Scientist: The target is small ribosomal subunit protein bS20 from Clostridia: MPNIKSAIKRVEVIERNNKQNRSTKSEINTFIKKFKAAVEAKNASEAEELYKKVSGLLDSAARENVIHANSAARKKAHFSKMLDDMKKSA

The starting design is a 93-residue minibinder: GYRAVLTVRPDRVRLDVVEIDENGDRSQIAGVVDLRRGTTSLRDANGRILKTEAVSPAAVQEIRDAIEFGWSPHEILSLVLPPIMRVIRAYQQ

This is the structural model for those sequences.
């Protein structure tokens, strides 16, 4: 009886407040997927180009406070290592 | 008042809406996105499932990708809210 209706209204407020920046995150994820696919295909040239794109999108998102700067830095380091590891095994 | 807590696991994401009072936190409802089954369930304070809705494979994959890519719970919330809102809407008819 409880406060289910009030709890639902709280979720509605959270959803409303979280609509912003969704397209920016979606774009970053799209290019991360393309980057990972290029790494799996061992296409070093394409993987390097896509890494630069992903890195730029993460930096822009951090500047605009879409994600925290520490999160952007961690992601860039993770994908850079993935690229380096692929190049060593190629 | 109320606060929301997002718990992220490799195969599921859970959003609890928690009532805060002097007796401590108590979950009032939860939205659970099951990434293995491709479903979202709305649950009451006792964990009973009130409603379940399917989640598209594309939406599931987007959430899985975000978890794999190391997005924080705060950053993942915007991807999880759409399926949770859909199960809430279905419950309310």
């Amino acid at each position: 009886m409880p406060n289910i209706k009030s709890a639902i209204k709280r979720v509605e407020v959270i959803e409303r407040n979280n609509k912003q920046n969704r397209s920016t995150k979606s774009e970053i994820n799209t290019f991360i997927k393309k980057f990972k696919a290029a790494v799996e295909a061992k296409n070093a040239s394409e993987a390097e180009e896509l890494y630069k794109k992903v890195s730029g999108l993460l930096d822009s998102a951090a500047r605009e406070n879409v994600i925290h700067a520490n999160s952007a830095a961690r992601k860039k380091a993770h994908f850079s290592k993935m690229l380096d590891d692929m190049k060593k095994s190629a | 008042g109320y606060r929301a807590v997002l718990t992220v696991r490799p195969d599921r994401v859970r959003l609890d809406v928690v009532e805060i009072d002097e007796n401590g936190d108590r979950s009032q409802i939860a939205g659970v996105v099951d990434l293995r089954r491709g479903t979202t369930s709305l649950r009451d304070a006792n964990g009973r499932i009130l409603k379940t809705e399917a989640v598209s494979p594309a939406a599931v994959q987007e959430i899985r990708d975000a978890i794999e890519f190391g997005w924080s719970p705060h950053e993942i919330l915007s991807l999880v809210l759409p399926p949770i809102m859909r199960v809430i809407r279905a419950y309310q008819q």

Where do they meet?

Colleague: Mostly along the target's helices. The binder's strands and second helix cover a hydrophobic stretch around target I4, A7, I8, V11 and I14. Its first helix, the following loop and the start of the second helix face a lysine-rich surface with target K25, K33, K36 and K75. Every structure and outcome here is computed, not measured, with each effect resting on a prediction of the interface.

Scientist: Is E19D/W71F/H74D good or bad for binding?

Colleague: Good, by prediction, so it becomes the best design so far. Binder E19 has no steady contact, whereas the shorter D19 hydrogen-bonds to target S6 and forms a salt bridge with R10. In the loop, F71 keeps tryptophan's packing on target I28 and K75 and adds I32, but gives up K25, N29 and I67. D74 only grazes the target. The new polar contacts may help, though the mutations share the credit.

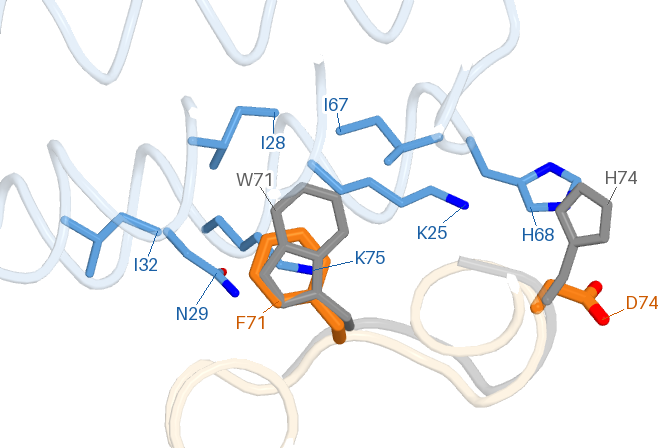
W71F and H74D near target K25, I28, I32 and K75, with old side chains gray, new ones orange and target residues blue. Dashes in these pictures mark polar contacts in a single prediction; the text counts only contacts that most of the models share.

Scientist: Give me a call on E68P/E75K: keep, cut or indifferent?

Colleague: Cut; predicted binding worsens. Proline in the first helix removes the salt bridge to target K36. Binder E75, in the second helix, pairs with target K75, hydrogen-bonds to S71 and K25, and packs on I67; lysine holds none of these. Both mutations strip acids from a basic surface, a plausible cause.

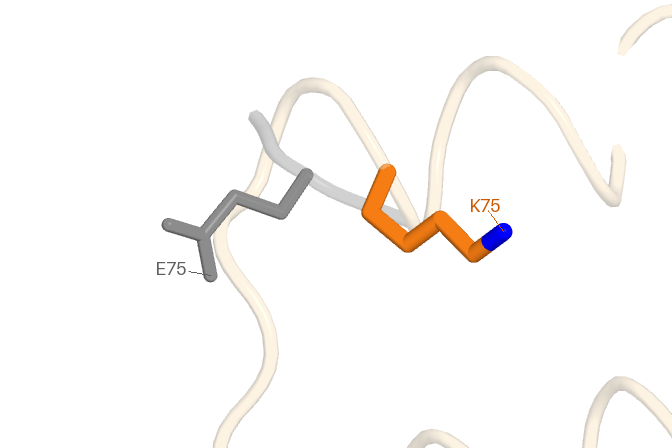
E75K, with the old binder laid onto the new pose and no target residue close enough to draw.

Scientist: Is D19E/E68K an improvement or a regression?

Colleague: A predicted regression. Restoring glutamate on the binder's second strand loses the contacts with target S6 and R10, suggesting that side-chain length matters there. K68 also puts a positive charge beside target K36, replacing attraction with likely repulsion.

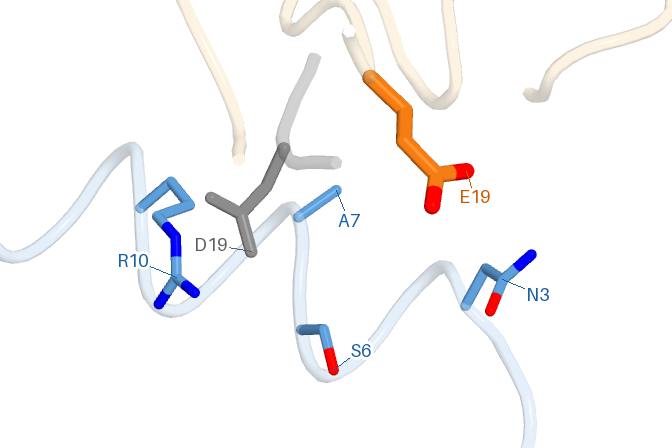
D19E beside target N3, S6, A7 and R10.

Scientist: If E75D/L79N were built, would it beat the best design so far?

Colleague: Probably not; it is expected to fall short. Binder D75 keeps the charge but loses the contacts with target I67, S71 and K75, perhaps for lack of reach. Binder position 79 is at the fringe of the interface with either side chain.

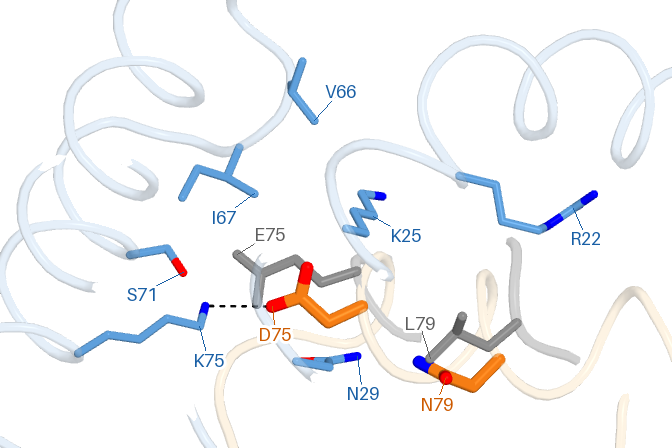
E75D and L79N near target K25, N29, I67, S71 and K75.

Scientist: Good or bad for binding: E75T/L77Q?

Colleague: Neither; it is predicted to be about level, and is not carried forward. Binder T75 finds different partners, packing on target N21, K25 and V66 and hydrogen-bonding to the V66 backbone. Position 77 remains marginal. Elsewhere, salt bridges to target K33 and K36 go and one to K25 appears. So binder E75 seems replaceable when other contacts compensate.

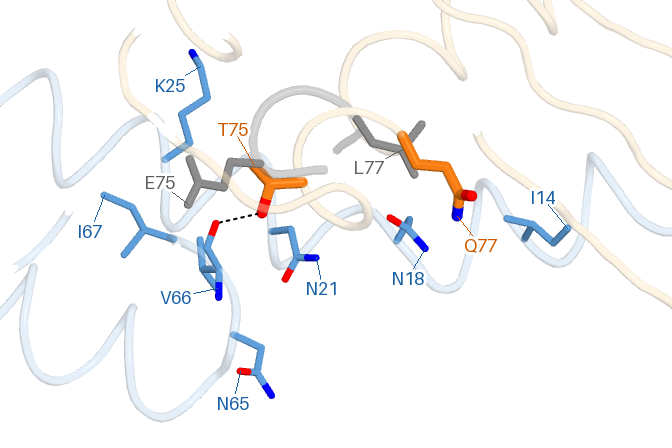
E75T and L77Q near target N18, N21, K25 and V66.

Scientist: Would you keep or cut E62Y/M85N?

Colleague: Cut; predicted binding is far worse. Binder M85, on the second helix, lies across target V11, E12 and E15, while the shorter, polar asparagine reaches only E15. In the first helix, Y62 trades a hydrogen bond to target S26 for packing on K33. Uncovering V11 may be costly, but either mutation could contribute.

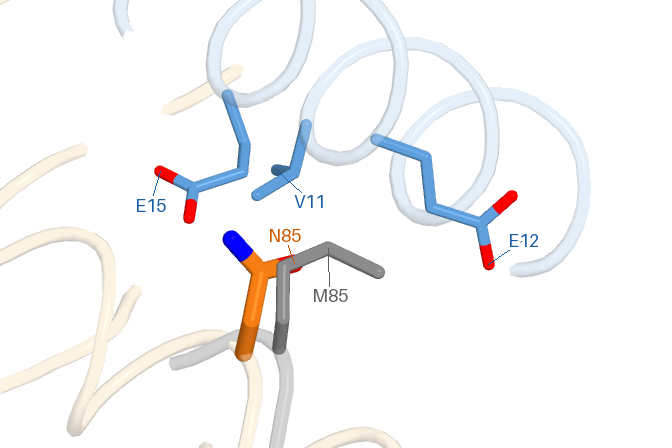
M85N beside target V11, E12 and E15.

Scientist: Does A66S/E75R/S78L improve on the best design so far, or regress?

Colleague: It regresses in the prediction. Binder R75 loses the glutamate's contacts and only skims target T24 and V66. L78 packs on target N18 but gives up serine's hydrogen bonds to R22 and K25. S66 has no steady partner, where alanine had little. The loss of polar pairing probably outweighs the added packing.

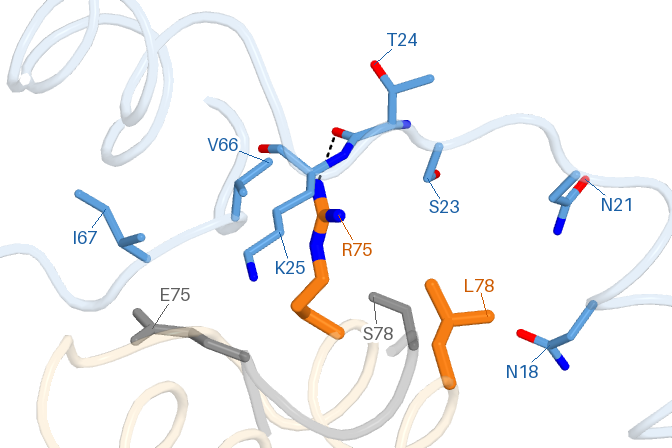
E75R and S78L near target N18, T24, K25 and V66.

Scientist: Suppose I29V/F69D were made. Would it bind better?

Colleague: Most likely, yes, and on that prediction it becomes the best design so far. Binder F69, in the first helix, packs on target N29, I32, K33 and K36. Aspartate instead forms a salt bridge with K36, hydrogen-bonds to H78 and packs on H78 and F79. On the third strand, V29 still covers target I4, A7 and I8, losing V11. Binder D74 gains a salt bridge to target K25, while D65 and E68 lose theirs. An acid plausibly suits this basic patch better than a ring.

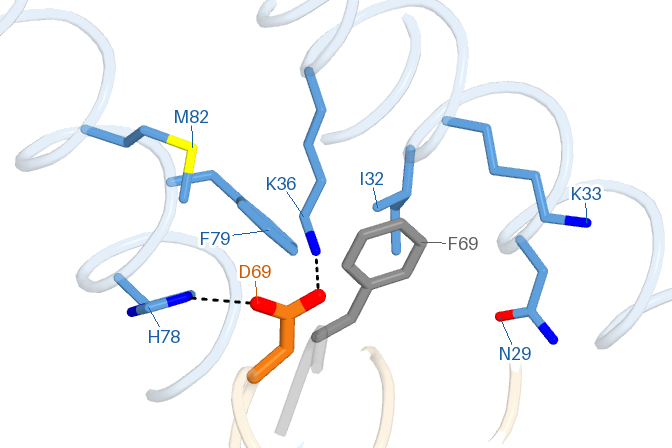
F69D among target N29, I32, K33, K36, H78 and F79.

Scientist: Is G70F/M85Q/Y91F good or bad?

Colleague: Bad for predicted binding. Binder Q85 retains target E12 and E15 but misses V11. In the loop, F70 only brushes target R74, as glycine does. F91 adds target I8 to its contact with I4, without rescuing the design. Lost cover on V11 or a less flexible loop could be responsible.

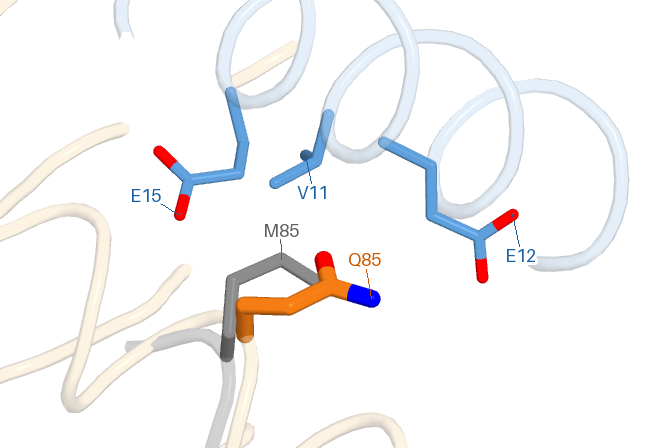
M85Q beside target V11, E12 and E15.

Scientist: What's your call on Q61R/D69F?

Colleague: Cut; binding is predicted to weaken. Binder F69 returns to target N29, I32 and K36, losing aspartate's salt bridge and its contacts with H78 and F79. Binder E68 recovers its own bridge to target K36, apparently not enough. This supports aspartate at 69, although R61, which just grazes target K33, changes too.

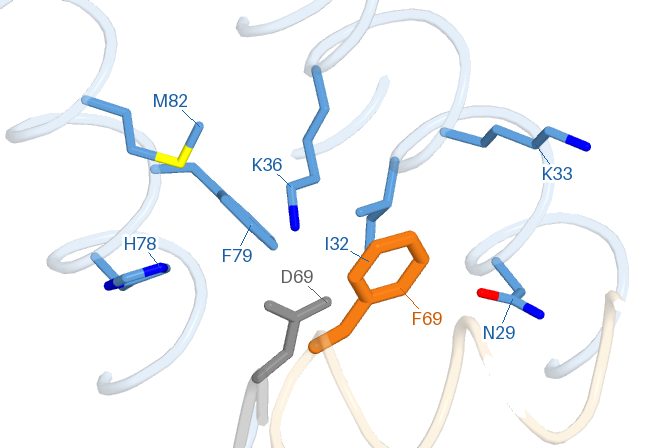
D69F among target N29, I32, K36, H78 and F79.

Scientist: Is D44L/L81E a step forward or back?

Colleague: Back, according to the model. Binder loop position 44 packs on target P2 either way. On the second helix, E81 gains a hydrogen bond to target N18 but loses leucine's packing on I14. It also places an acid next to target E15, which may be unfavorable.

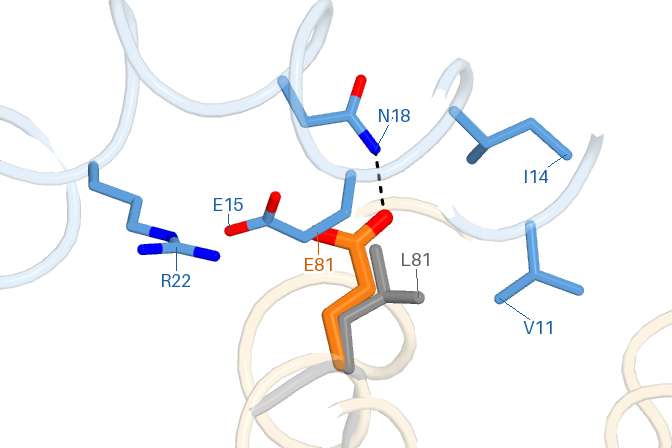
L81E near target I14, E15 and N18.

Scientist: Would D74N/S78A/M85I outdo the best design so far?

Colleague: Probably not; its predicted binding is weaker. Binder N74 loses the salt bridge to target K25, and A78 has no hydroxyl to hydrogen-bond with N18 and K25. I85 keeps all of methionine's partners, so the missing polar contacts are the likelier explanation.

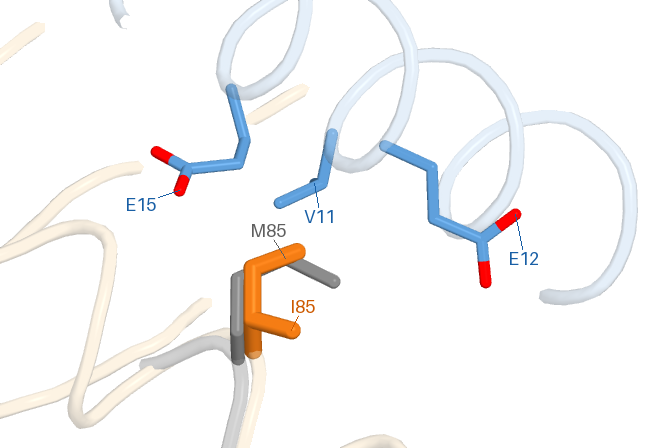
M85I beside target V11, E12 and E15.

Scientist: Good or bad: L50H/E75R?

Colleague: Bad, and the predicted drop is large. Binder R75 gives up target I67, S71 and K75 and sits near the like charge of R22. Binder D69 also loses target H78. On the fifth strand, H50 still packs on target I4, though it is more polar than leucine. Charge reversal at 75 is the more visible suspect.

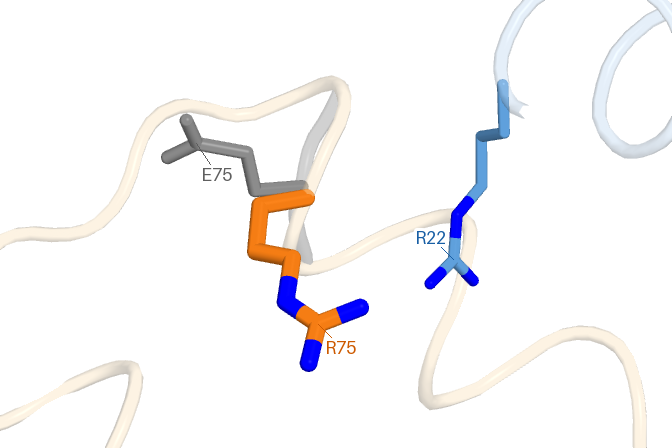
E75R near target R22, with the old binder laid onto the new pose.

Scientist: Keep, cut or indifferent on V29L/L81Y?

Colleague: Cut; modelled binding declines. Binder L29 adds target V11 to valine's contacts. Y81 also reaches V11 and keeps E15, but leaves I14 and N18. The bulky ring may fit this spot less well than leucine; simply covering V11 seems insufficient.

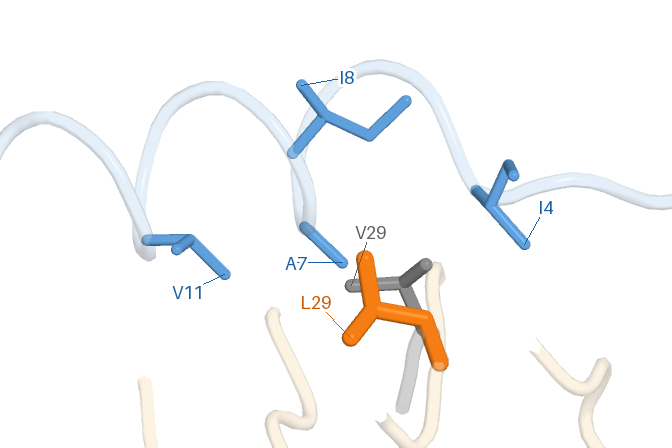
V29L beside target I4, A7, I8 and V11.

Scientist: On the present background, is E62Y/M85N an improvement or a regression?

Colleague: A predicted regression, though milder than before. Binder N85 again loses target V11 and E12. Y62 packs on target N29 and K33 and hydrogen-bonds to N29, but sacrifices the salt bridge E62 now makes with K33. Since the pair is unchanged, their separate effects remain unknown.

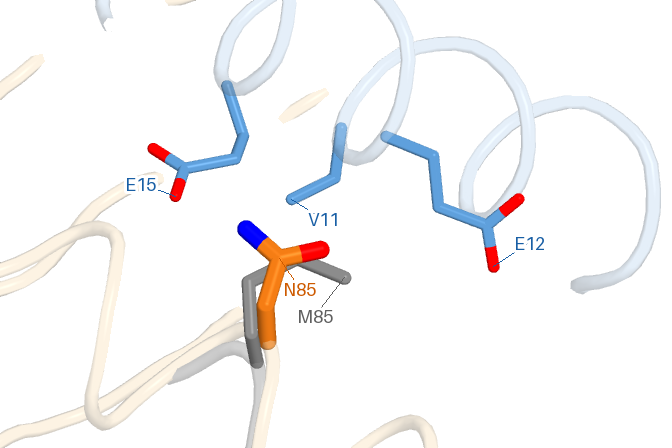
M85N near target V11, E12 and E15.

Scientist: If L81D/M85D were built, would it come out ahead?

Colleague: Probably not; the prediction puts it behind. Binder D81 loses the packing on target I14, E15 and N18. D85 leaves V11 and sits close to the like charge of E12. Acids appear poorly suited to this hydrophobic and acidic stretch of the target.

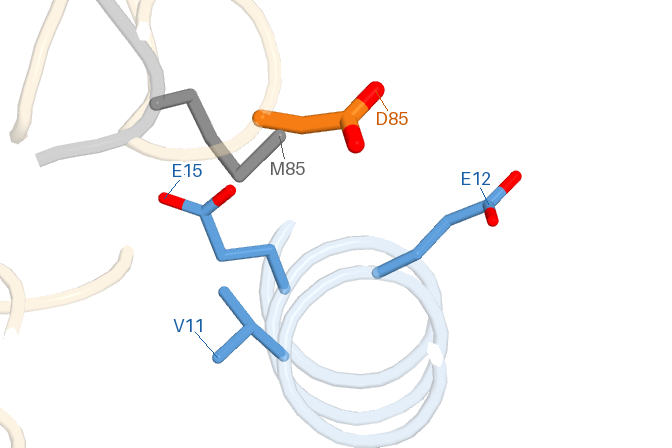
D85, from M85D, beside target V11, E12 and E15.

Scientist: Is A54R/S72D good or bad for binding?

Colleague: Good, as computed, and both mutations are carried forward. Binder S72, in the loop, only brushes target S71 and K75, while D72 forms a salt bridge with R74. Position 54, on the fifth strand, has no steady target contact before or after. The new charge pair is the likely reason, though R54 could act indirectly.

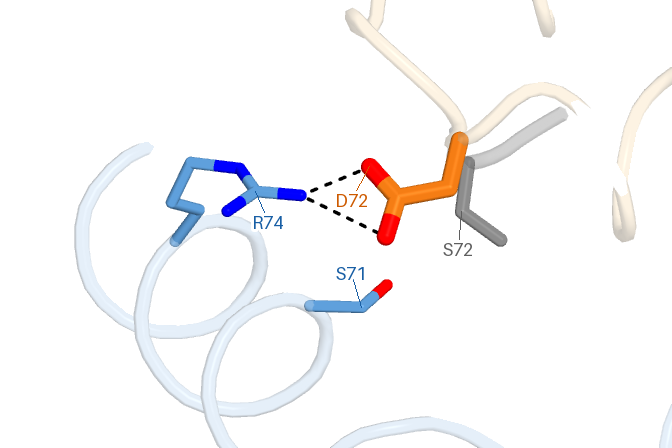
S72D beside target S71 and R74.

Scientist: Which design is best overall?

Colleague: That one, predicted to bind far better than the start. It carries E19D/I29V/A54R/F69D/W71F/S72D/H74D: GYRAVLTVRPDRVRLDVVDIDENGDRSQVAGVVDLRRGTTSLRDANGRILKTERVSPAAVQEIRDAIEDGFDPDEILSLVLPPIMRVIRAYQQ

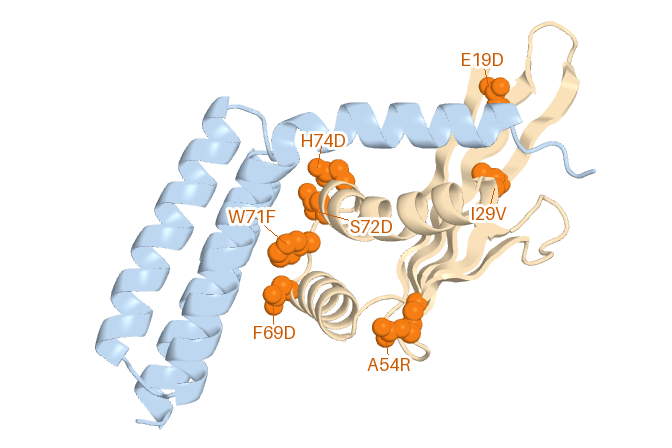
The final complex, with the target pale blue, the binder pale orange and side chains that differ from the start as orange spheres.

Scientist: So what does this target want from a binder?

Colleague: The predictions favor acids facing its basic residues: binder D19 with target R10, D69 with K36, D72 with R74 and E75 with K75. Length appears to matter, with aspartate at 19 and glutamate at 75, although a design with threonine at 75 holds level. Binder S78 supplies a small hydroxyl for target N18 and K25.

They also favor hydrophobic side chains at the other contacts: binder V29 and L50 on target I4, L81 on I14, M85 and I88 on V11, and F71 on I32. Because the mutations come in groups, these preferences are inferences. The designs that fare worse suggest avoiding positive charges at binder 68 and 75, acids or a bulky ring at 81, and polar or acidic side chains at 85.